# A nanobody against a phage head-tail adapter protein

The target is a phage head-tail adapter protein, or possibly one domain of it. The binder is a nanobody of 119 residues.

Target sequence: MQTYNDGVLELYEDVSKRNSFGAKENEANLQYICKLNYAEMSQRQKDLEFAEQQGFSLSLKAKTPNCKLIKRRKKFKAFLEDGIYDVSYYDVTAENIFFYLEYIRARE

Starting nanobody: QVQLQESGGGLVQAGGSLRLSCAASGTISSINRMGWYRQAPGKQREWVAGIMRDGRAYYADFVKGRFTISRDNAKNTVFLQMNSLKPEDTAVYYCNRIKGGGRRASGPWGKGTQVTVSS

Co-folded model of the target and the binder:
């Protein structure tokens, strides 16, 4: 039996608009998707190397149950108890999603 | 399980500084998050600061820029630099592992180190 006892994350889609130069024009526009319990996964050396190659700093690797609500969406933020994270990468299996999260800032 | 030992506490006048240390019996570079907590007489233990493997730090609101958490993975040590100390900072200070993206400690508590700030 899989367990997800390390906390709750609230997943949002980042639907912010960008100007013709690719920069955000205003504050992030976030649309709530779902709330997921998670388990923290160990950050293996391969995970840290992958993050470095992709240009992000891996702050938390989280396993959640699979959630079909993320289908066809690409840009996410995750709100956790200690702050707001970018979803820099995720991997979906039949049972789970593995989120690779980068800490942005504390919640205001 | 990694054993943690706090040190560096003492008696200091208001406005003074102290540097706390948290020595680990094992490798901390594999531990994603470490934190400091404190418990004043008659109060619940409260989170003070946390630090991630990559050195990103985050703080409780009451810290207001006065404390700095740091870690030296090579020396298996976490530090709390405490400046501009106030009498209300008087407490036993503890370090612990933080699991997940919360503030809750995930390991056993050590003996802590007493910080006393006189006015």
């Amino acid at each position: 039996m899989q367990t997800y006892n390390d906390g709750v994350l609230e997943l949002y889609e980042d639907v912010s608009k960008r100007n013709s130069f690719g920069a955000k024009e205003n504050e992030a526009n976030l649309q709530y998707i779902c709330k997921l319990n998670y388990a923290e996964m160990s950050q293996r050396q391969k995970d840290l190397e992958f993050a470095e190659q992709q240009g992000f700093s891996l702050s938390l690797k989280a396993k959640t149950p699979n959630c079909k609500l993320i289908k066809r969406r690409k840009k996410f933020k995750a709100f956790l108890e200690d702050g707001i994270y970018d979803v820099s990468y995720y991997d979906v299996t039949a049972e789970n999603i593995f989120f690779y999260l980068e800490y942005i800032r504390a919640r205001e | 399980q990694v054993q943690l030992q706090e040190s560096g506490g003492g008696l200091v006048q208001a406005g003074g500084s102290l540097r706390l240390s948290c020595a680990a019996s094992g490798t901390i570079s594999s531990i994603n998050r470490m934190g400091w907590y404190r418990q004043a007489p008659g109060k619940q233990r409260e989170w003070v600061a946390g630090i991630m493997r990559d050195g990103r730090a985050y703080y409780a609101d009451f810290v207001k820029g006065r404390f700095t958490i740091s870690r030296d993975n090579a020396k298996n040590t976490v530090f709390l630099q405490m400046n501009s100390l106030k009498p209300e900072d008087t407490a036993v200070y503890y370090c612990n592992r933080i699991k997940g993206g919360g503030r809750r400690a995930s390991g056993p508590w050590g003996k802590g180190t007493q910080v006393t700030v006189s006015s």

The site lies mostly on strands and loops of the target. It mixes acidic residues (Asp6, Glu40, Glu81, Asp82, Glu102), tyrosines (Tyr38, Tyr85, Tyr103) and other polar residues (Gln43, Ser57, Ser59). All three of the nanobody's binding loops, CDR1 to CDR3, reach it. Numbering runs sequentially along each chain and follows no antibody scheme.

Nothing here is measured: structures and binding effects alike are computational predictions. Each round alters the baseline, the best design so far, and is judged against it.

## Round 1: positions 33 and 58

The binder receives tyrosine in place of Arg33 in CDR1 and tryptophan in place of Tyr58 in CDR2. Arg33 forms a salt bridge with target Asp82 and hydrogen bonds with target Tyr85 and the Ser59 backbone, while Tyr58 rests against that same aspartate.

The predicted verdict on this variant is a severely impaired binder, with no reliable placement on the target. Losing the salt bridge may contribute, but the two swaps cannot be separated.

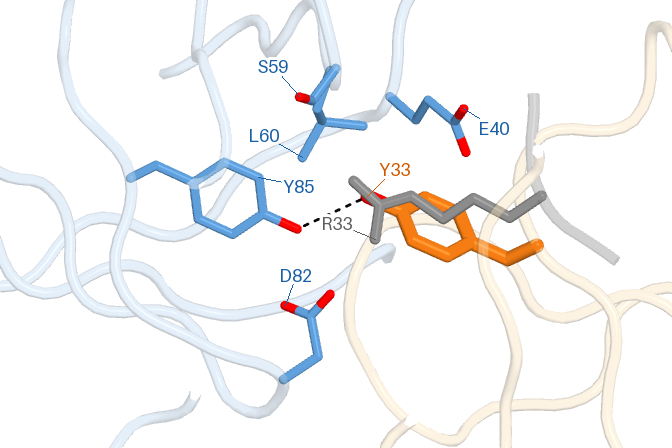
Tyrosine (new, orange) in place of binder Arg33 (old, gray), with target Glu40, Ser59, Asp82 and Tyr85 in blue. In every panel, a dashed line is a polar contact in that particular model; the text counts only contacts that most of the models share.

## Round 2: positions 33 and 58 again

The same binder positions take phenylalanine in place of Arg33 and histidine in place of Tyr58, again changing two partners of target Asp82.

Following these swaps, the complex is predicted to be far less stable, and its geometry is uncertain. Phenylalanine offers neither arginine's charge nor its hydrogen bond donors, though the histidine could also be responsible.

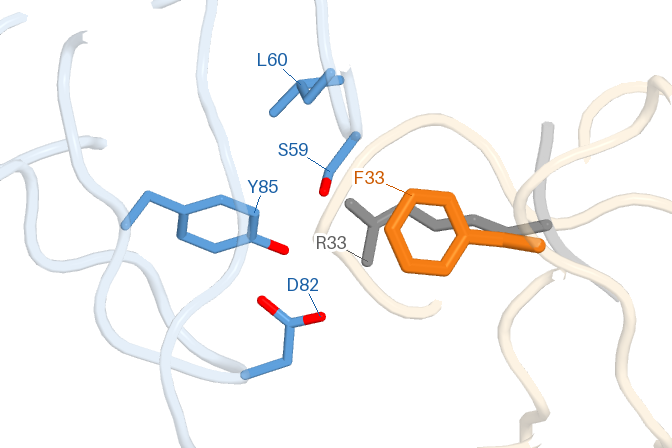
Phenylalanine in place of binder Arg33, near target Ser59, Asp82 and Tyr85.

## Round 3: positions 33 and 101

This round puts histidine in place of binder Arg33 and aspartate in place of Gly101 in CDR3. The glycine's backbone hydrogen-bonds to target Tyr38 and to the backbone of target Asp82.

For this variant, predicted affinity falls steeply, and no dependable complex emerges. Histidine is short and mostly neutral, while aspartate brings negative charge toward an acidic loop. Either could be costly.

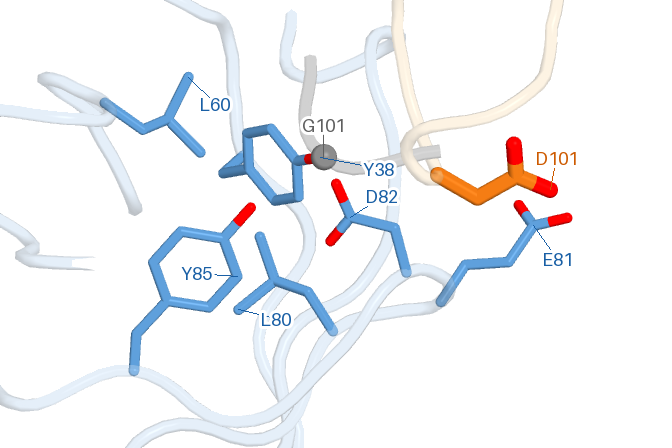
Aspartate in place of binder Gly101, overlaid on the baseline pose near target Tyr38, Glu81 and Asp82.

## Round 4: position 58

The only swap is lysine in place of binder Tyr58, whose ring lies against target Asp82.

Modelled recognition of the target is much poorer, and the new contacts cannot be assigned. Evidently a positive charge near an aspartate is not enough; a long, flexible chain may fit this spot badly.

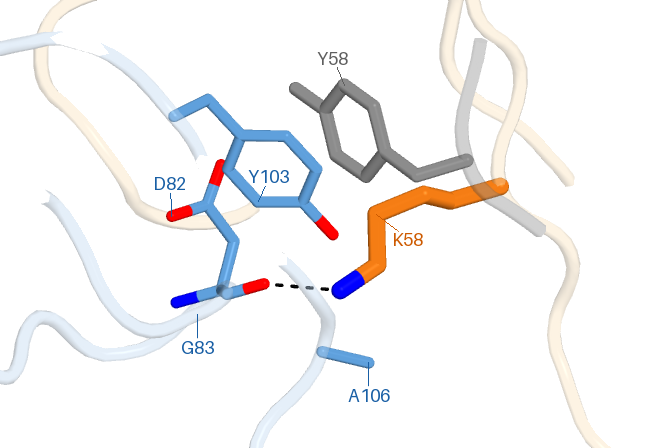
Lysine in place of binder Tyr58, near target Asp82 and Tyr103.

## Round 5: position 52

CDR2 takes lysine in place of Met52, which packs against target Tyr103.

As far as predicted binding goes, the swap is highly detrimental, leaving the nanobody without a settled position. The two side chains are similar in length, so the likelier problem is the cost of partly burying a charge.

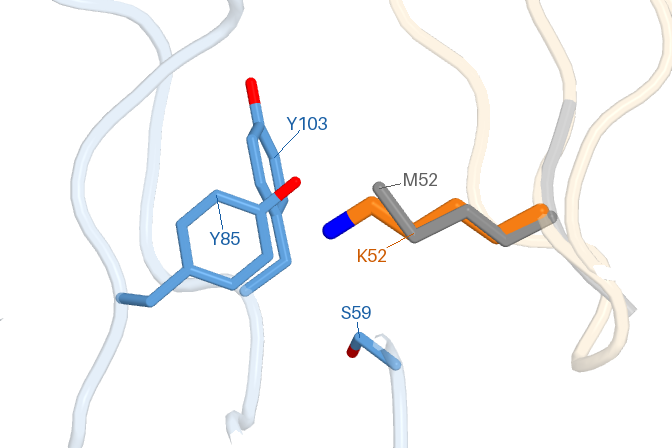
Lysine in place of binder Met52, overlaid on the baseline pose near target Ser59, Tyr85 and Tyr103.

## Round 6: positions 103 and 104

CDR3 receives tyrosine in place of Arg103 and leucine in place of Arg104. The first arginine only grazes target Glu81, and the second makes no lasting contact.

These swaps make predicted binding far weaker, with no trustworthy structure. The sparse contacts do not explain this, although removing two positive charges may lessen attraction to the acidic site.

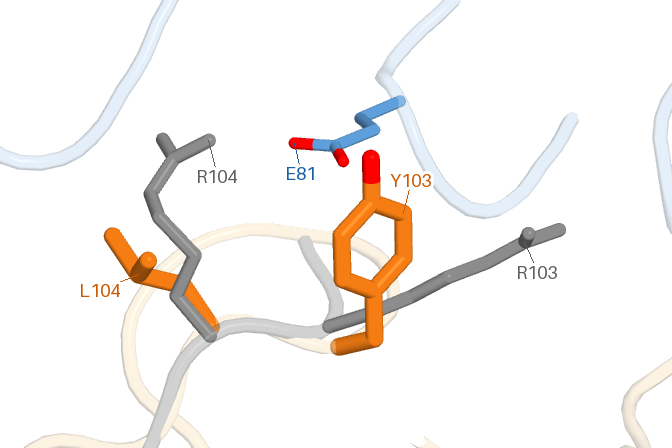
Tyrosine and leucine in place of binder Arg103 and Arg104, overlaid on the baseline pose near target Glu81.

## Round 7: positions 101 and 102

The binder takes proline in place of Gly101 and tyrosine in place of Gly102. Gly101 bonds through its backbone to target Tyr38 and Asp82, whereas Gly102 just brushes target Glu81 and Asp82.

The computed verdict is a greatly impaired binder whose orientation is unresolved. Proline lacks a backbone NH, and both swaps restrict the loop, so CDR3 may be unable to keep its shape.

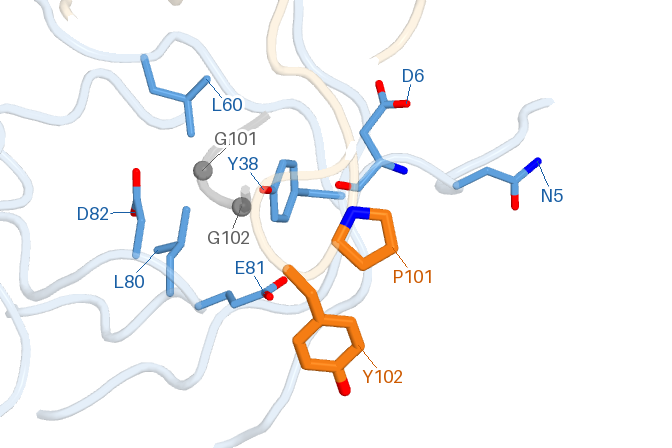
Proline and tyrosine in place of binder Gly101 and Gly102, overlaid on the baseline pose near target Tyr38, Glu81 and Asp82.

## Round 8: positions 53 and 101

Here the binder has threonine in place of Arg53 in CDR2 and leucine in place of Gly101. Arg53 lightly touches target Gln43 and Leu48, and Gly101 makes the backbone bonds just described.

Following the swaps, the modelled complex is much less stable and has no clear arrangement. Leucine may crowd the close approach of CDR3, but the lost arginine could matter too.

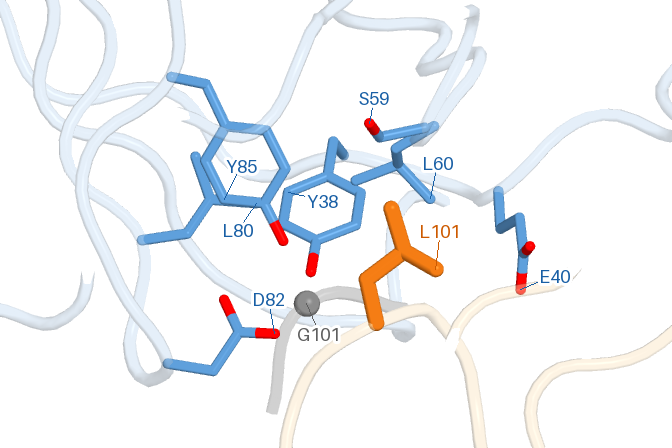
Leucine in place of binder Gly101, overlaid on the baseline pose near target Tyr38, Leu80 and Asp82.

## Round 9: position 58

This round tests asparagine in place of binder Tyr58, the ring that leans on target Asp82.

For this variant, predicted affinity rises. Asn58 hydrogen-bonds to both the side chain and the backbone of target Asp82 and packs against target Tyr103. A compact amide probably meets these polar groups at a better distance than tyrosine or lysine can. The variant becomes the baseline.

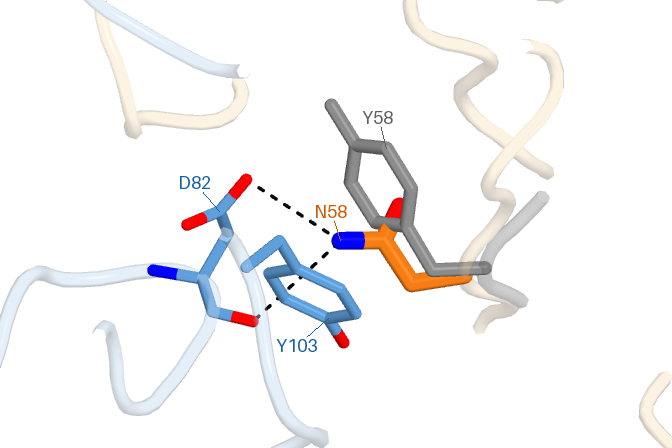
Asparagine in place of binder Tyr58, beside target Asp82 and Tyr103.

## Round 10: positions 52 and 57

CDR2 receives tyrosine in place of Met52 and arginine in place of Ala57. The methionine packs against target Tyr103, which the alanine scarcely reaches.

Predicted recognition of the target is better. Tyr52 lies against target Ser59 and Tyr85 and hydrogen-bonds to target Asp82 and Tyr85, while Arg57 remains marginal. The neighbors adjust: binder Arg33 gives up its hydrogen bonds to target Tyr85 and the Ser59 backbone but packs against Asp82. Binder Asp54 gains contact with target Leu58 and a bond to the Ser59 backbone.

An uncharged ring with a hydroxyl seems well suited to this partly aromatic, partly polar patch, although neither swap is tested alone. Both join Asn58 in the baseline.

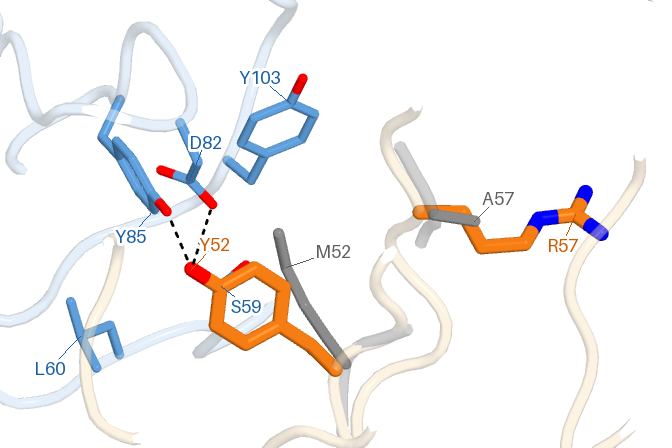
Tyrosine and arginine in place of binder Met52 and Ala57, with target Ser59, Asp82, Tyr85 and Tyr103.

## Round 11: position 56

The swap is leucine in place of Arg56 in CDR2. This arginine packs against target Glu102 and Tyr103, forming a salt bridge with the former and a hydrogen bond to the backbone of the latter.

For predicted binding, leucine is strongly detrimental, and no convincing complex forms. It could supply some packing but neither polar interaction, which probably accounts for the loss.

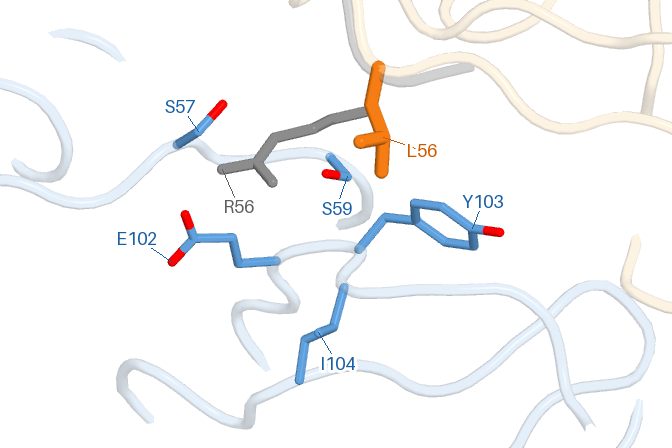
Leucine in place of binder Arg56, overlaid on the baseline pose near target Glu102 and Tyr103.

## Round 12: positions 52 and 56

The binder takes leucine in place of Tyr52, a partner of target Ser59, Asp82 and Tyr85, and tyrosine in place of Arg56, which holds target Glu102 and Tyr103.

The pair makes computed binding much weaker and leaves the docking in doubt. One swap removes a bonding hydroxyl and the other a salt bridge, so either may be to blame.

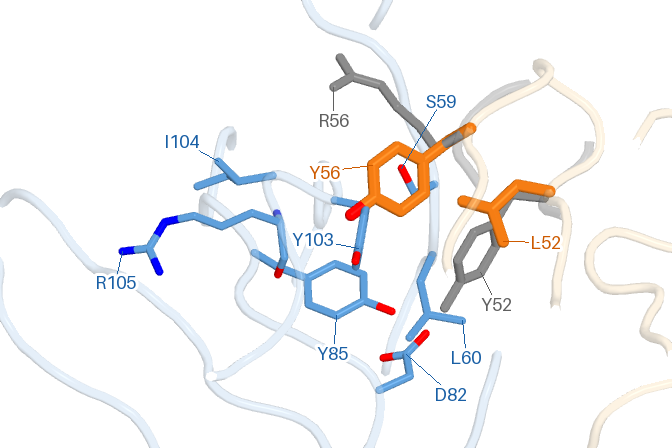
Leucine and tyrosine in place of binder Tyr52 and Arg56, overlaid on the baseline pose near target Asp82, Tyr85 and Tyr103.

## Round 13: positions 58 and 99

This round combines lysine in place of binder Asn58 with arginine in place of Lys99 in CDR3. Asn58 engages target Asp82 and Tyr103, and Lys99 lies against target Asp6 and Glu40.

The predicted verdict is a badly impaired binder with no well-defined interface. Lysine at 58 is already unfavorable alone in round 4, so the result says little about arginine at 99.

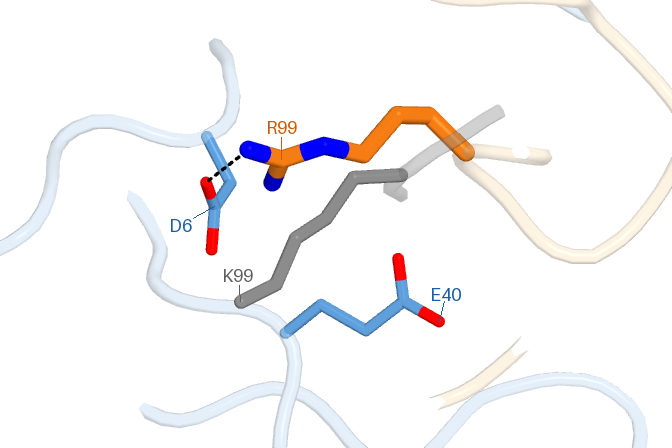
Arginine in place of binder Lys99, near target Asp6 and Glu40.

## Round 14: positions 53 and 58

CDR2 takes asparagine in place of Arg53, which now hydrogen-bonds to target Gln43, and tyrosine in place of Asn58, which bonds to target Asp82.

Following these swaps, the complex is expected to be far less stable, and its structure is unclear. Restoring tyrosine presumably undoes the gain of round 9, and the shorter residue at 53 may fail to reach the glutamine.

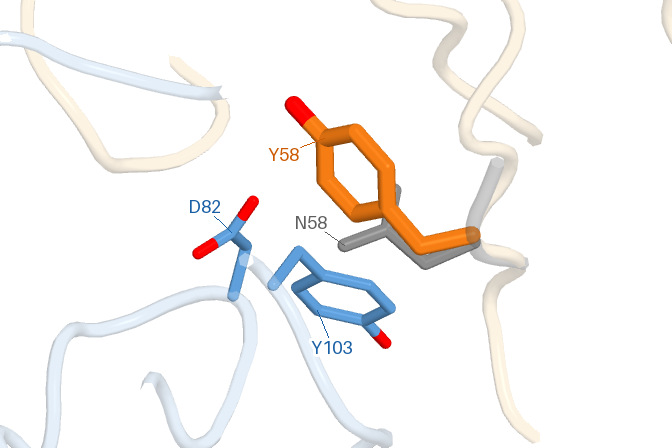
Tyrosine in place of binder Asn58, overlaid on the baseline pose near target Asp82 and Tyr103.

## Round 15: position 101

The single swap is methionine in place of binder Gly101, whose backbone bonds to target Tyr38 and Asp82.

Predicted affinity falls sharply, with no credible binding mode. Together with the aspartate, proline and leucine variants, this suggests that the position lacks room for a side chain or needs a backbone shape that favors glycine.

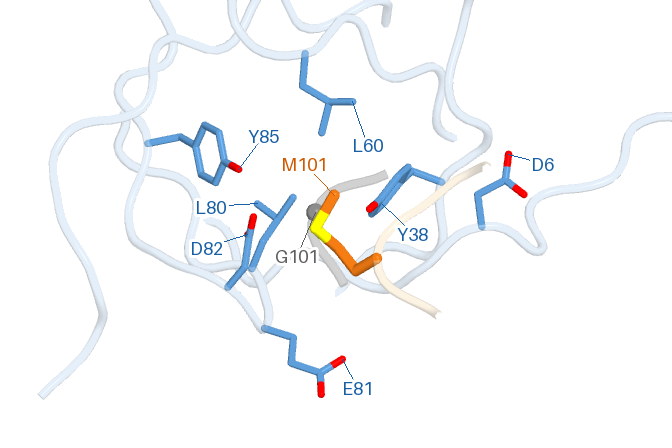
Methionine in place of binder Gly101, near target Tyr38, Leu80 and Asp82.

## Round 16: positions 32 and 53

The binder receives methionine in place of Asn32 in CDR1 and tyrosine in place of Arg53. Asn32 hydrogen-bonds to target Glu40, Gln43 and the Ser59 backbone, and Arg53 bonds to the same glutamine.

Modelled recognition is far poorer, and the nanobody cannot be placed with assurance. Methionine cannot reproduce the amide's bonds, though the tyrosine may share responsibility.

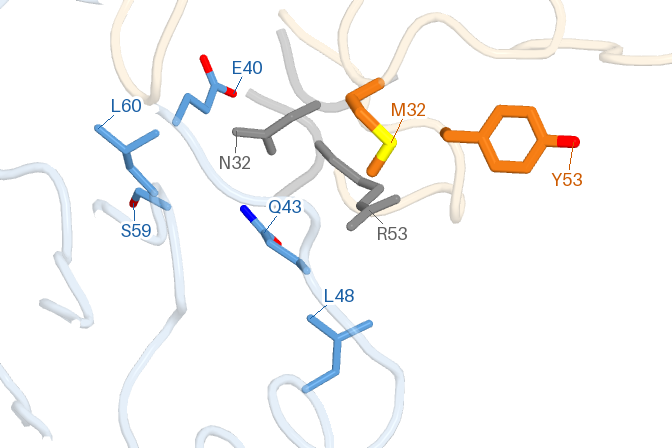
Methionine and tyrosine in place of binder Asn32 and Arg53, near target Glu40, Gln43 and Ser59.

## The resulting design

The best design is that of round 10, carrying Tyr52, Arg57 and Asn58, all in CDR2. It is predicted to bind far better than the starting nanobody, although confidence in its interface is only moderate.

Final nanobody: QVQLQESGGGLVQAGGSLRLSCAASGTISSINRMGWYRQAPGKQREWVAGIYRDGRRNYADFVKGRFTISRDNAKNTVFLQMNSLKPEDTAVYYCNRIKGGGRRASGPWGKGTQVTVSS

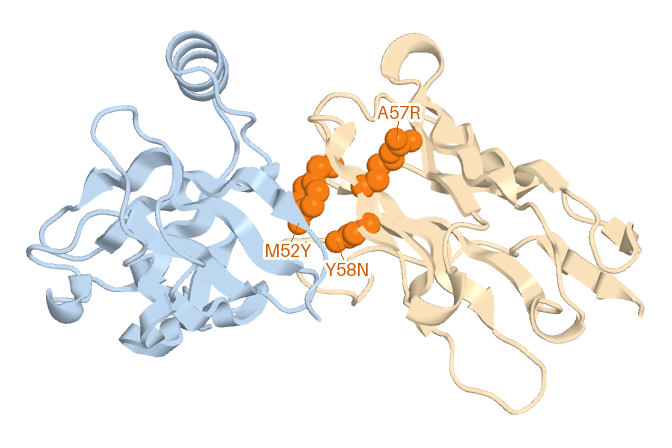
The final complex, with the target pale blue, the binder pale orange and the side chains that differ from the start as orange spheres.

## What this target asks of a binder

The predictions favor a binder that surrounds target Asp82 with complementary partners: a positive arginine at 33, a hydroxyl-bearing ring at 52, a short amide at 58 and a glycine backbone at 101. They also favor arginine at 56, where it pairs with target Glu102 and lies against target Tyr103.

Around this core, binder Asn32 and Arg53 bond to target Gln43, Asn32 and Gly100 to target Glu40, and Asp54 to target Ser57 and Ser59. Binder Lys99 and Arg103 meet further acidic residues. None of these is varied alone, nor is Arg33, Tyr52 or Arg57, so their individual worth is less certain.

The clearest changes to avoid are lysine at 52 or 58, leucine at 56 and a bulky side chain at 101. Every variant that gives up an arginine also fares poorly, usually with a second swap alongside. On this acidic surface, the predictions favor keeping the existing positive charges and adding well-placed, neutral hydrogen bond donors.